Interviewer: The target is the UPF0147 protein TV0625 from Thermoplasma volcanium: MVMAMDQNLFNEVMYLLDELSQDTTVPKNVRKVAQDSKTKLSQENESLDLRCATVLSMLDEMANDPNVPSHGRTDLYTIISKLEALAKS

The starting binder is a nanobody: QVQLQESGGGLVQAGGSLRLSCAASGFTSSPRSTGWYRQAPGKEREFVAAINREGYTSYADSVKGRFTISRDNAKNTVYLQMNSLKPEDTAVYYCAAKALEGGEMRLYWGQGTQVTVSS

In silico complex, binder last:
């Protein structure tokens, strides 16, 4: 059997992205990136490695934007950390 | 008016199980997420588990593998199945929901239900 991805970690990443996508205390571009990340991770026609790499790049770019408030940046780094763990699972 | 009503708490011996229920009423639309927090005496309230509208879940590390969150949309109720309970799980458990009400995302809390795990 192909090694299964960590479904609990995937669920948590998706949960956190959904929370961020609806968080009106962060700018609209942060919410948009969170939604786009959910969509990309849901594209089962691509390998998990590719989906994770793409989303990590998107989130890292957003986390370096100086206009992101500090709590939003913390949320982004939390998601990035969990997504890195998911990619290694 | 919006209400969250917890039930299912009580006294249980270590290794035992409890199922908490959180019944939601009065929301104009289903909550975006519903979950559980707990607070032991002298400690800060801590996250336990949550489930969102899409069914994705998140758990605190201390409860993974022992607790399962689920939802019954027909009853507007979220459940927390707690297995392999330990004395350190003793706390007041609060249901919390995030919902868009009056155009604002708001966090609502229940009154709490006591869970006591004896050794």
């Amino acid at each position: 059997m192909v090694m299964a991805m960590d479904q609990n970690l995937f669920n948590e990443v998706m949960y956190l992205l959904d929370e961020l996508s609806q968080d009106t205390t962060v700018p609209k571009n942060v919410r948009k990136v969170a939604q786009d990340s959910k969509t990309k991770l849901s594209q089962e026609n691509e390998s998990l490695d590719l989906r994770c790499a793409t989303v990590l790049s998107m989130l890292d770019e957003m986390a370096n934007d100086p206009n992101v408030p500090s709590h939003g940046r913390t949320d982004l780094y939390t998601i990035i950390s969990k997504l890195e763990a998911l990619a290694k699972s | 008016q919006v209400q969250l009503q917890e039930s299912g708490g009580g006294l249980v011996q270590a290794g035992g199980s409890l199922r908490l229920s959180c019944a939601a009423s009065g929301f104009t639309s289903s909550p975006r997420s519903t979950g559980w927090y707990r607070q032991a005496p002298g400690k800060e309230r801590e996250f336990v588990a949550a489930i969102n509208r899409e069914g994705y879940t998140s758990y605190a590390d201390s409860v993974k593998g022992r607790f399962t969150i689920s939802r019954d949309n027909a009853k507007n109720t979220v459940y927390l199945q707690m297995n392999s309970l330990k004395p350190e799980d003793t706390a007041v458990y609060y249901c919390a929901a995030k919902a868009l009400e009056g155009g604002e995302m708001r966090l609502y809390w229940g009154q709490g239900t006591q869970v006591t795990v004896s050794s």

Where do they meet?

Designer: On a helical face of the target. Binder residues Ser33, Ala50, Asn52, Tyr56 and Ser58 gather around the target's Tyr15, while the binder's Glu54, Lys64 and Lys98 form salt bridges with target Lys38, Glu12 and Glu19, respectively. Numbering runs sequentially along each chain, with no antibody scheme. All structures and binding changes here are computed, not measured.

Interviewer: Binder Tyr56, in CDR2, rests against target Asn11, Met14 and Tyr15. Would Y56S help or hurt the interaction?

Designer: Neither, really, by the prediction, so the starting design remains the reference, our best so far. The serine gives up that packing and hydrogen-bonds to target Asp18. The binder also sits differently, so the tie doesn't show that the ring is dispensable in the original pose.

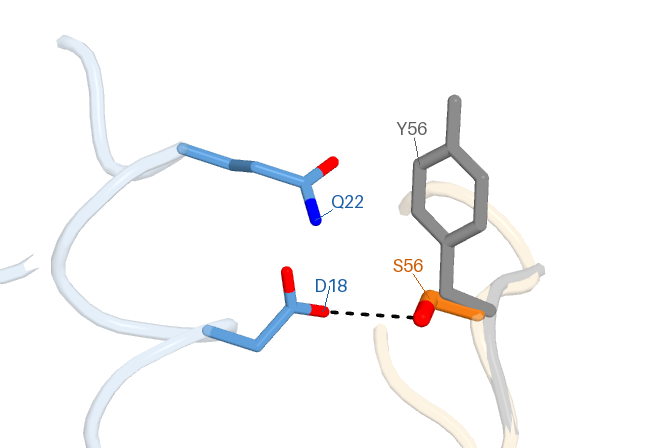
Y56S near target Asp18 and Gln22, with the old binder laid onto the new pose, the old side chain gray, the new one orange and target residues blue. The close-ups each come from a single predicted structure, whose polar contacts are dashed; the text counts only contacts that most of the models share.

Interviewer: Binder Ser58 hydrogen-bonds to target Glu12 and touches Tyr15. Should S58I go into affinity maturation?

Designer: Yes; predicted binding improves greatly, and this candidate becomes the reference. Isoleucine loses the hydrogen bond but lies against target Glu12, Tyr15 and Leu16. Covering that partly nonpolar patch is probably worth more than a polar bond that water can replace.

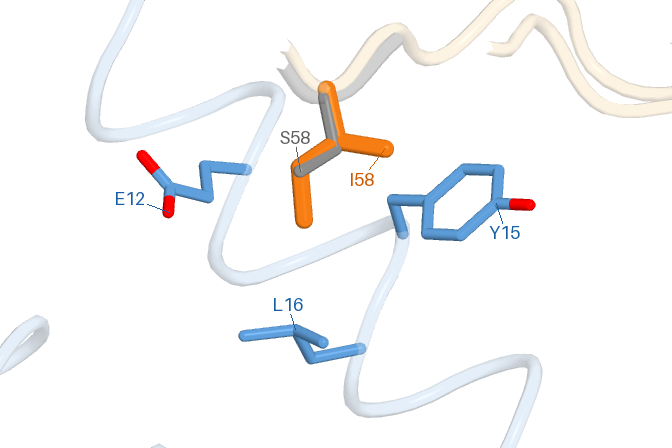
S58I with target Glu12, Tyr15 and Leu16.

Interviewer: In CDR2, Asn52 contacts target Tyr15 and hydrogen-bonds to Asp18. Is the binder improved by N52T?

Designer: It appears not; modelled binding worsens sharply. The candidate can't be placed reliably on the target, so there are no new contacts to interpret. Threonine is shorter and branches near the backbone, and it may fail to reproduce the amide's bond.

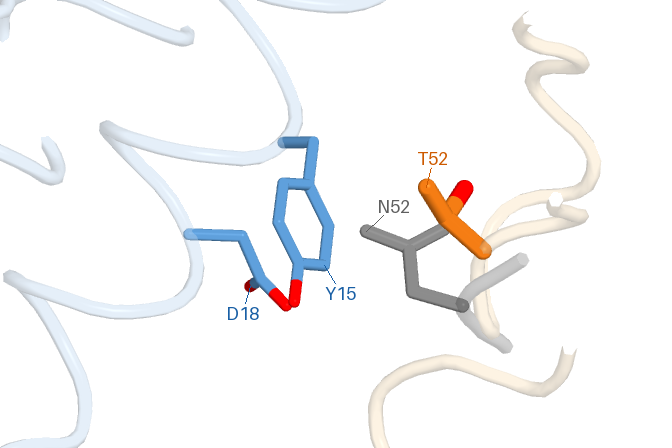
N52T with target Tyr15 and Asp18.

Interviewer: Arg32, in the binder's CDR1, leans on target Gln22. If the reference acquires R32N, which way would binding move?

Designer: Upward, the prediction says, so Asn32 joins Ile58 in the reference. The asparagine hydrogen-bonds to target Gln22, although a backbone bond between binder Thr57 and target Glu12 disappears. Amides pair well, and a short side chain may cost less to hold still than a flexible arginine.

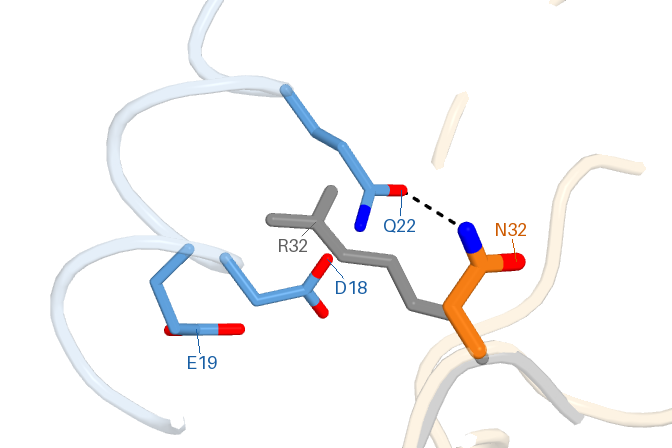
R32N with target Asp18, Glu19 and Gln22.

Interviewer: Binder Thr57, in CDR2, only grazes target Asn11, Glu12 and Tyr15. Does T57P hurt binding?

Designer: Yes, it is predicted to hurt. Proline presses against target Asn11, and binder Arg53 gains a salt bridge to target Asp18 while nearing the like-charged Lys38. Binder Tyr56 trades target Tyr15 for Phe10, and the binder's Asn52 and Ile58 lose their holds on target Asp18 and Leu16. Proline's rigid backbone probably distorts the loop.

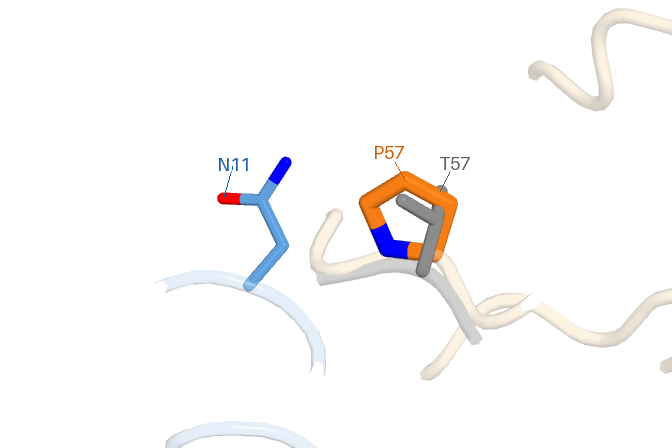
T57P with target Asn11.

Interviewer: Back to binder Asn52, with its contact on target Tyr15 and its bond to Asp18. Would N52R help or hurt?

Designer: Hurt, and badly, according to the computation. No dependable bound arrangement emerges. Arginine might look like a natural partner for the target's Asp18, but it may be too long for the space beside Tyr15.

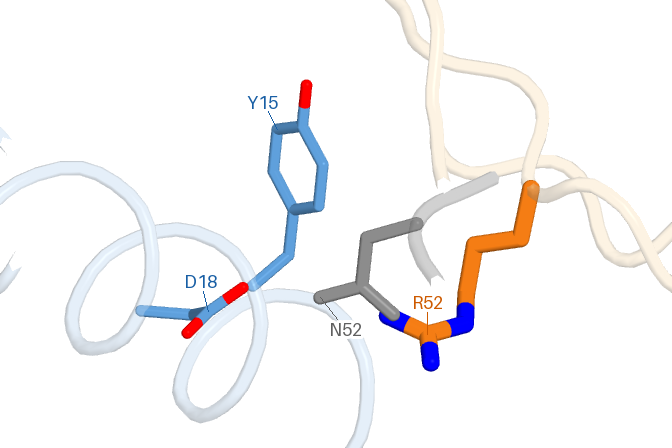
N52R with target Tyr15 and Asp18.

Interviewer: Binder Tyr56 still covers target Asn11, Met14 and Tyr15. Does Y56W belong in a maturation round?

Designer: No; it is expected to undermine binding. Tryptophan keeps those contacts and adds target Phe10, while binder Thr57 gains hydrogen bonds to target Asn11 and the backbone of Glu12. These contacts don't explain the decline, and they show that touching more of the target is no guarantee of improvement.

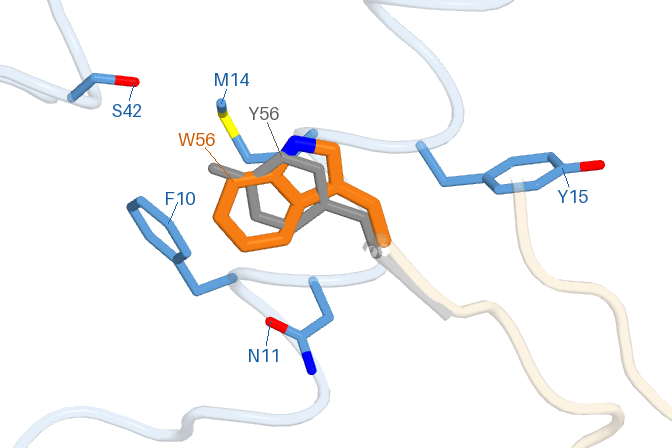
Y56W with target Phe10, Asn11, Met14, Tyr15 and Ser42.

Interviewer: Binder Thr57 still just brushes target Asn11, Glu12 and Tyr15. Is the binder improved by T57W?

Designer: It appears so in the prediction, and Trp57 enters the reference alongside Asn32 and Ile58. It hydrogen-bonds to target Asn8 and lies against Asn11, while its backbone bonds to target Asn11 and to the backbone of Glu12. The indole offers both a broad surface and a hydrogen-bond donor, which may steady this stretch of CDR2 against the helix.

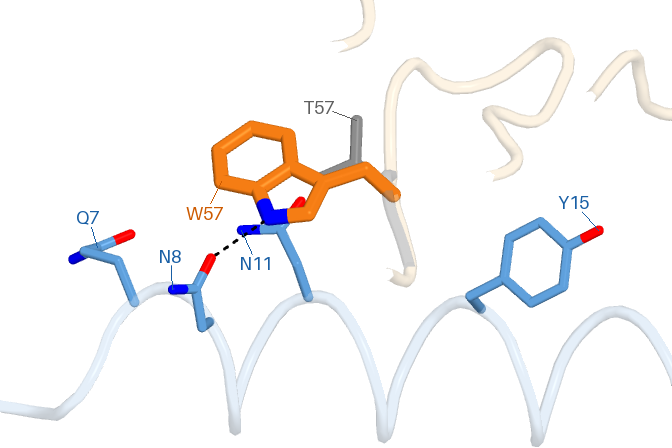
T57W with target Gln7, Asn8, Asn11 and Tyr15.

Interviewer: Binder Glu54, also in CDR2, pairs with target Lys38 but sits near the like-charged Asp18. Suppose the reference takes on E54G: where does binding go?

Designer: Downward, most likely; the computed drop is large. The glycine backbone bonds to target Asp18, but the salt bridge is gone. The binder's Ser33 and Asn52 gain bonds to target Tyr15, while its Asn32, Tyr56 and Trp57 lose interactions with target Gln22, Asn11 and Asn8, respectively. The bridge apparently outweighs the repulsion, though glycine may also loosen the loop.

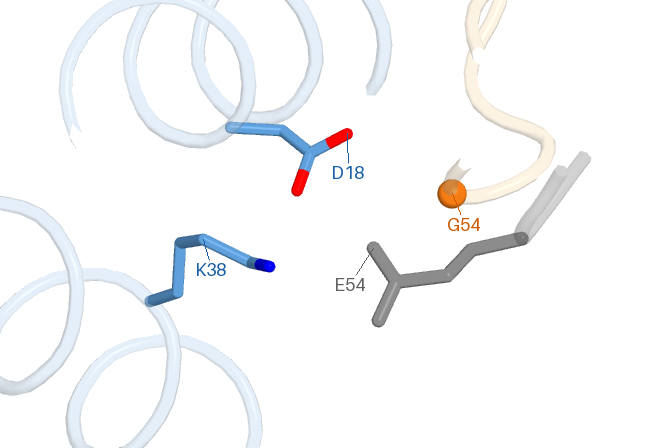
E54G with target Asp18 and Lys38.

Interviewer: In the present reference, binder Asn52 retains its contact with target Tyr15 and its bond to Asp18. Does N52T hurt binding in this setting?

Designer: Yes, modelled binding falls. This time there is a pose to read: threonine touches target Tyr15 and Asp18 without the hydrogen bond. Binder Ser33 exchanges packing against target Tyr15 for a bond to Glu19, and binder Tyr56 slips off target Asn11. That fits the idea that asparagine's reach and bonding geometry matter here.

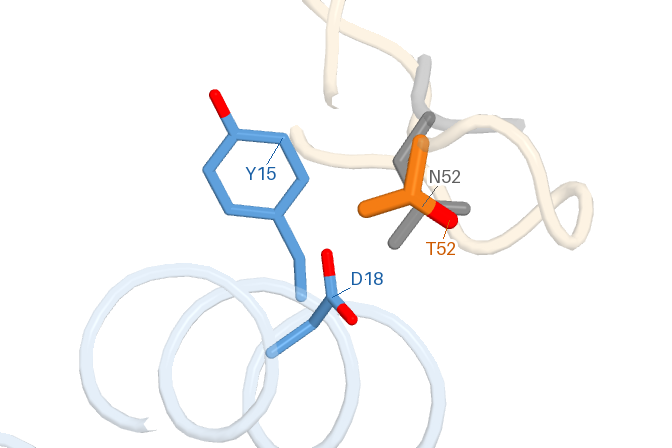
N52T in the Trp57-containing binder, with target Tyr15 and Asp18.

Interviewer: Binder Trp57 engages target Asn8, Asn11 and Glu12. Would the substitution W57L help or hurt?

Designer: Hurt, by a wide predicted margin. Leucine only skims target Asn11, Glu12 and Tyr15, and the position's hydrogen bonds vanish. Elsewhere, binder Ser33 and Lys98 gain contacts with target Glu19, while binder Asp61 approaches the target's similarly charged Glu12. A hydrophobic side chain alone seems insufficient.

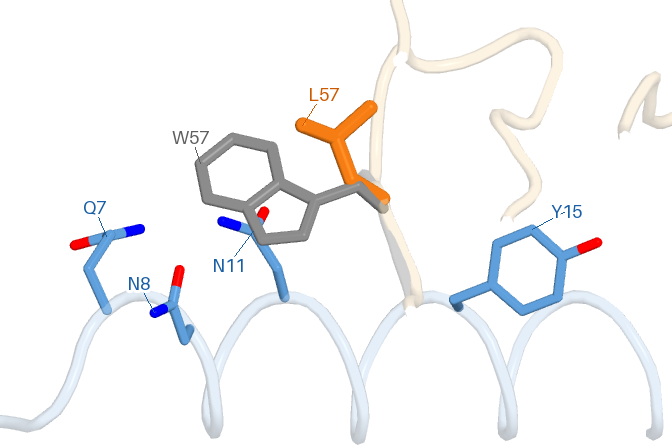
W57L with target Gln7, Asn8, Asn11 and Tyr15.

Interviewer: Gly55, in the binder's CDR2, hardly reaches target Asn11. Should G55N go into affinity maturation?

Designer: It's optional; predicted binding seems unaffected, and the reference keeps glycine. Asparagine makes the same marginal contact, so the added side chain probably has little to work with.

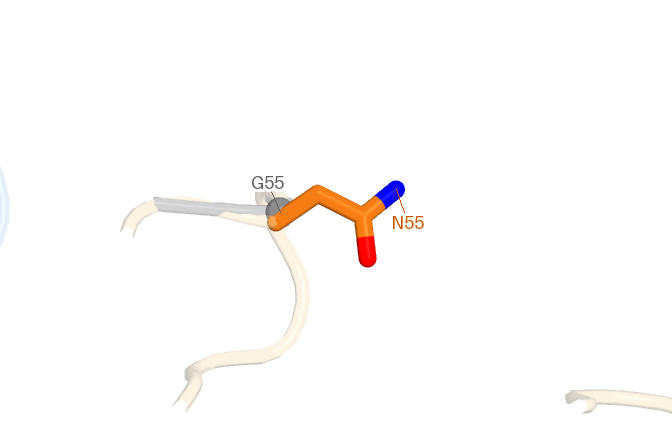
G55N, with no target residue close enough to be drawn.

Interviewer: Binder Asn32 hydrogen-bonds to target Gln22. Does N32Y improve the binder?

Designer: It appears not; computed binding stays about level, and Asn32 remains. Tyrosine rests against target Gln22 in place of the bond, and binder Ser33 gains a hydrogen bond to target Tyr15. These may offset the loss, so the amide pairing looks replaceable.

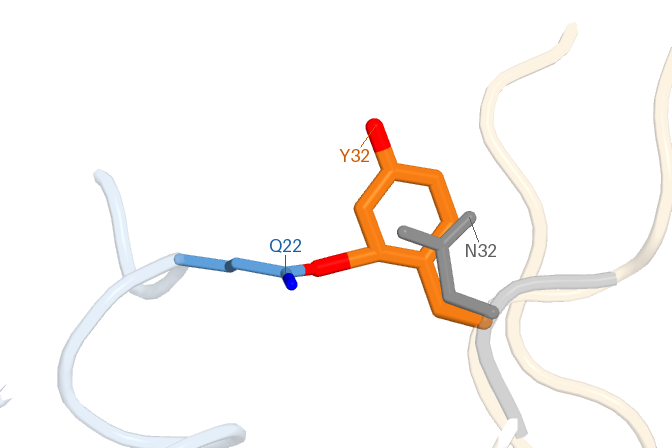
N32Y with target Gln22.

Interviewer: Take binder Trp57 again, bonded to target Asn8, Asn11 and Glu12. If the reference acquires W57N, which direction would binding move?

Designer: Downward, in the prediction. Asparagine makes only glancing contact with target Asn11, Glu12 and Tyr15. It can donate hydrogen bonds but probably lacks the reach and surface of the indole, which also outperforms threonine and leucine here.

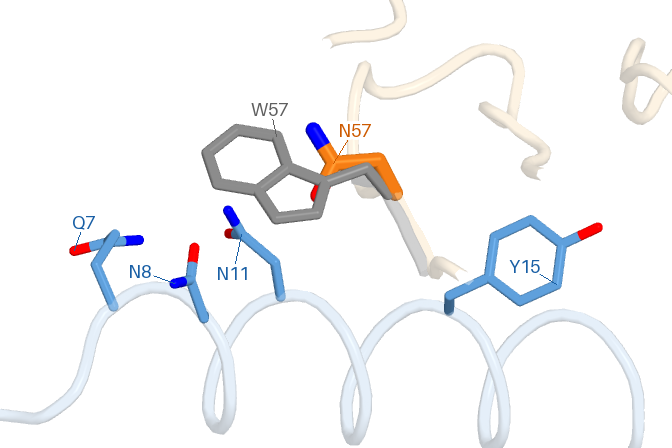
W57N with target Gln7, Asn8, Asn11 and Tyr15.

Interviewer: Which candidate comes out best overall?

Designer: The one carrying R32N, T57W and S58I, which is predicted to bind far better than the start and has a confidently modelled interface. Its sequence is: QVQLQESGGGLVQAGGSLRLSCAASGFTSSPNSTGWYRQAPGKEREFVAAINREGYWIYADSVKGRFTISRDNAKNTVYLQMNSLKPEDTAVYYCAAKALEGGEMRLYWGQGTQVTVSS

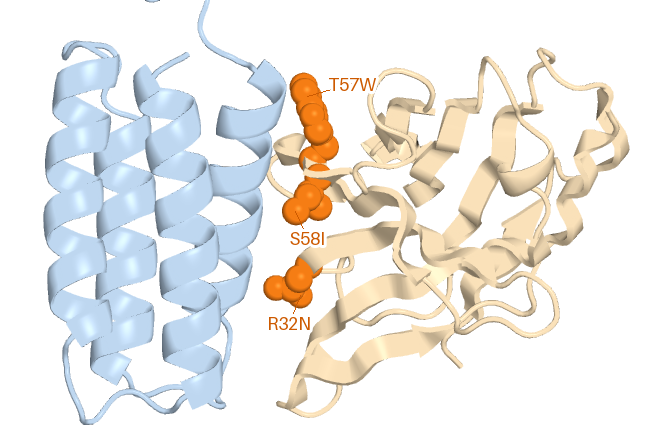
The whole final complex, with the target pale blue, the binder pale orange and the side chains that differ from the start as orange spheres.

Interviewer: So what does this target want from a binder?

Designer: The predictions favor an interface carried mainly by CDR2 and centered on the target's Tyr15, which binder Ser33, Ala50, Asn52, Tyr56 and Ile58 surround. Binder position 58 benefits from a nonpolar side chain that reaches target Leu16, and position 57 from a large, hydrogen-bonding aromatic beside target Asn8 and Asn11. At binder position 32, asparagine beats arginine against target Gln22, and tyrosine does about as well as asparagine.

They also favor keeping binder Asn52 for its bond to target Asp18, and binder Glu54 opposite target Lys38. The salt bridges from binder Lys64 and Lys98 to target Glu12 and Glu19 persist, though no substitution tests them.

The binder substitutions they disfavor are threonine or arginine at 52, glycine at 54, tryptophan at 56, and proline, leucine or asparagine at 57. Bulk has to suit its position: the same tryptophan is predicted to help at 57 and to hurt one residue away.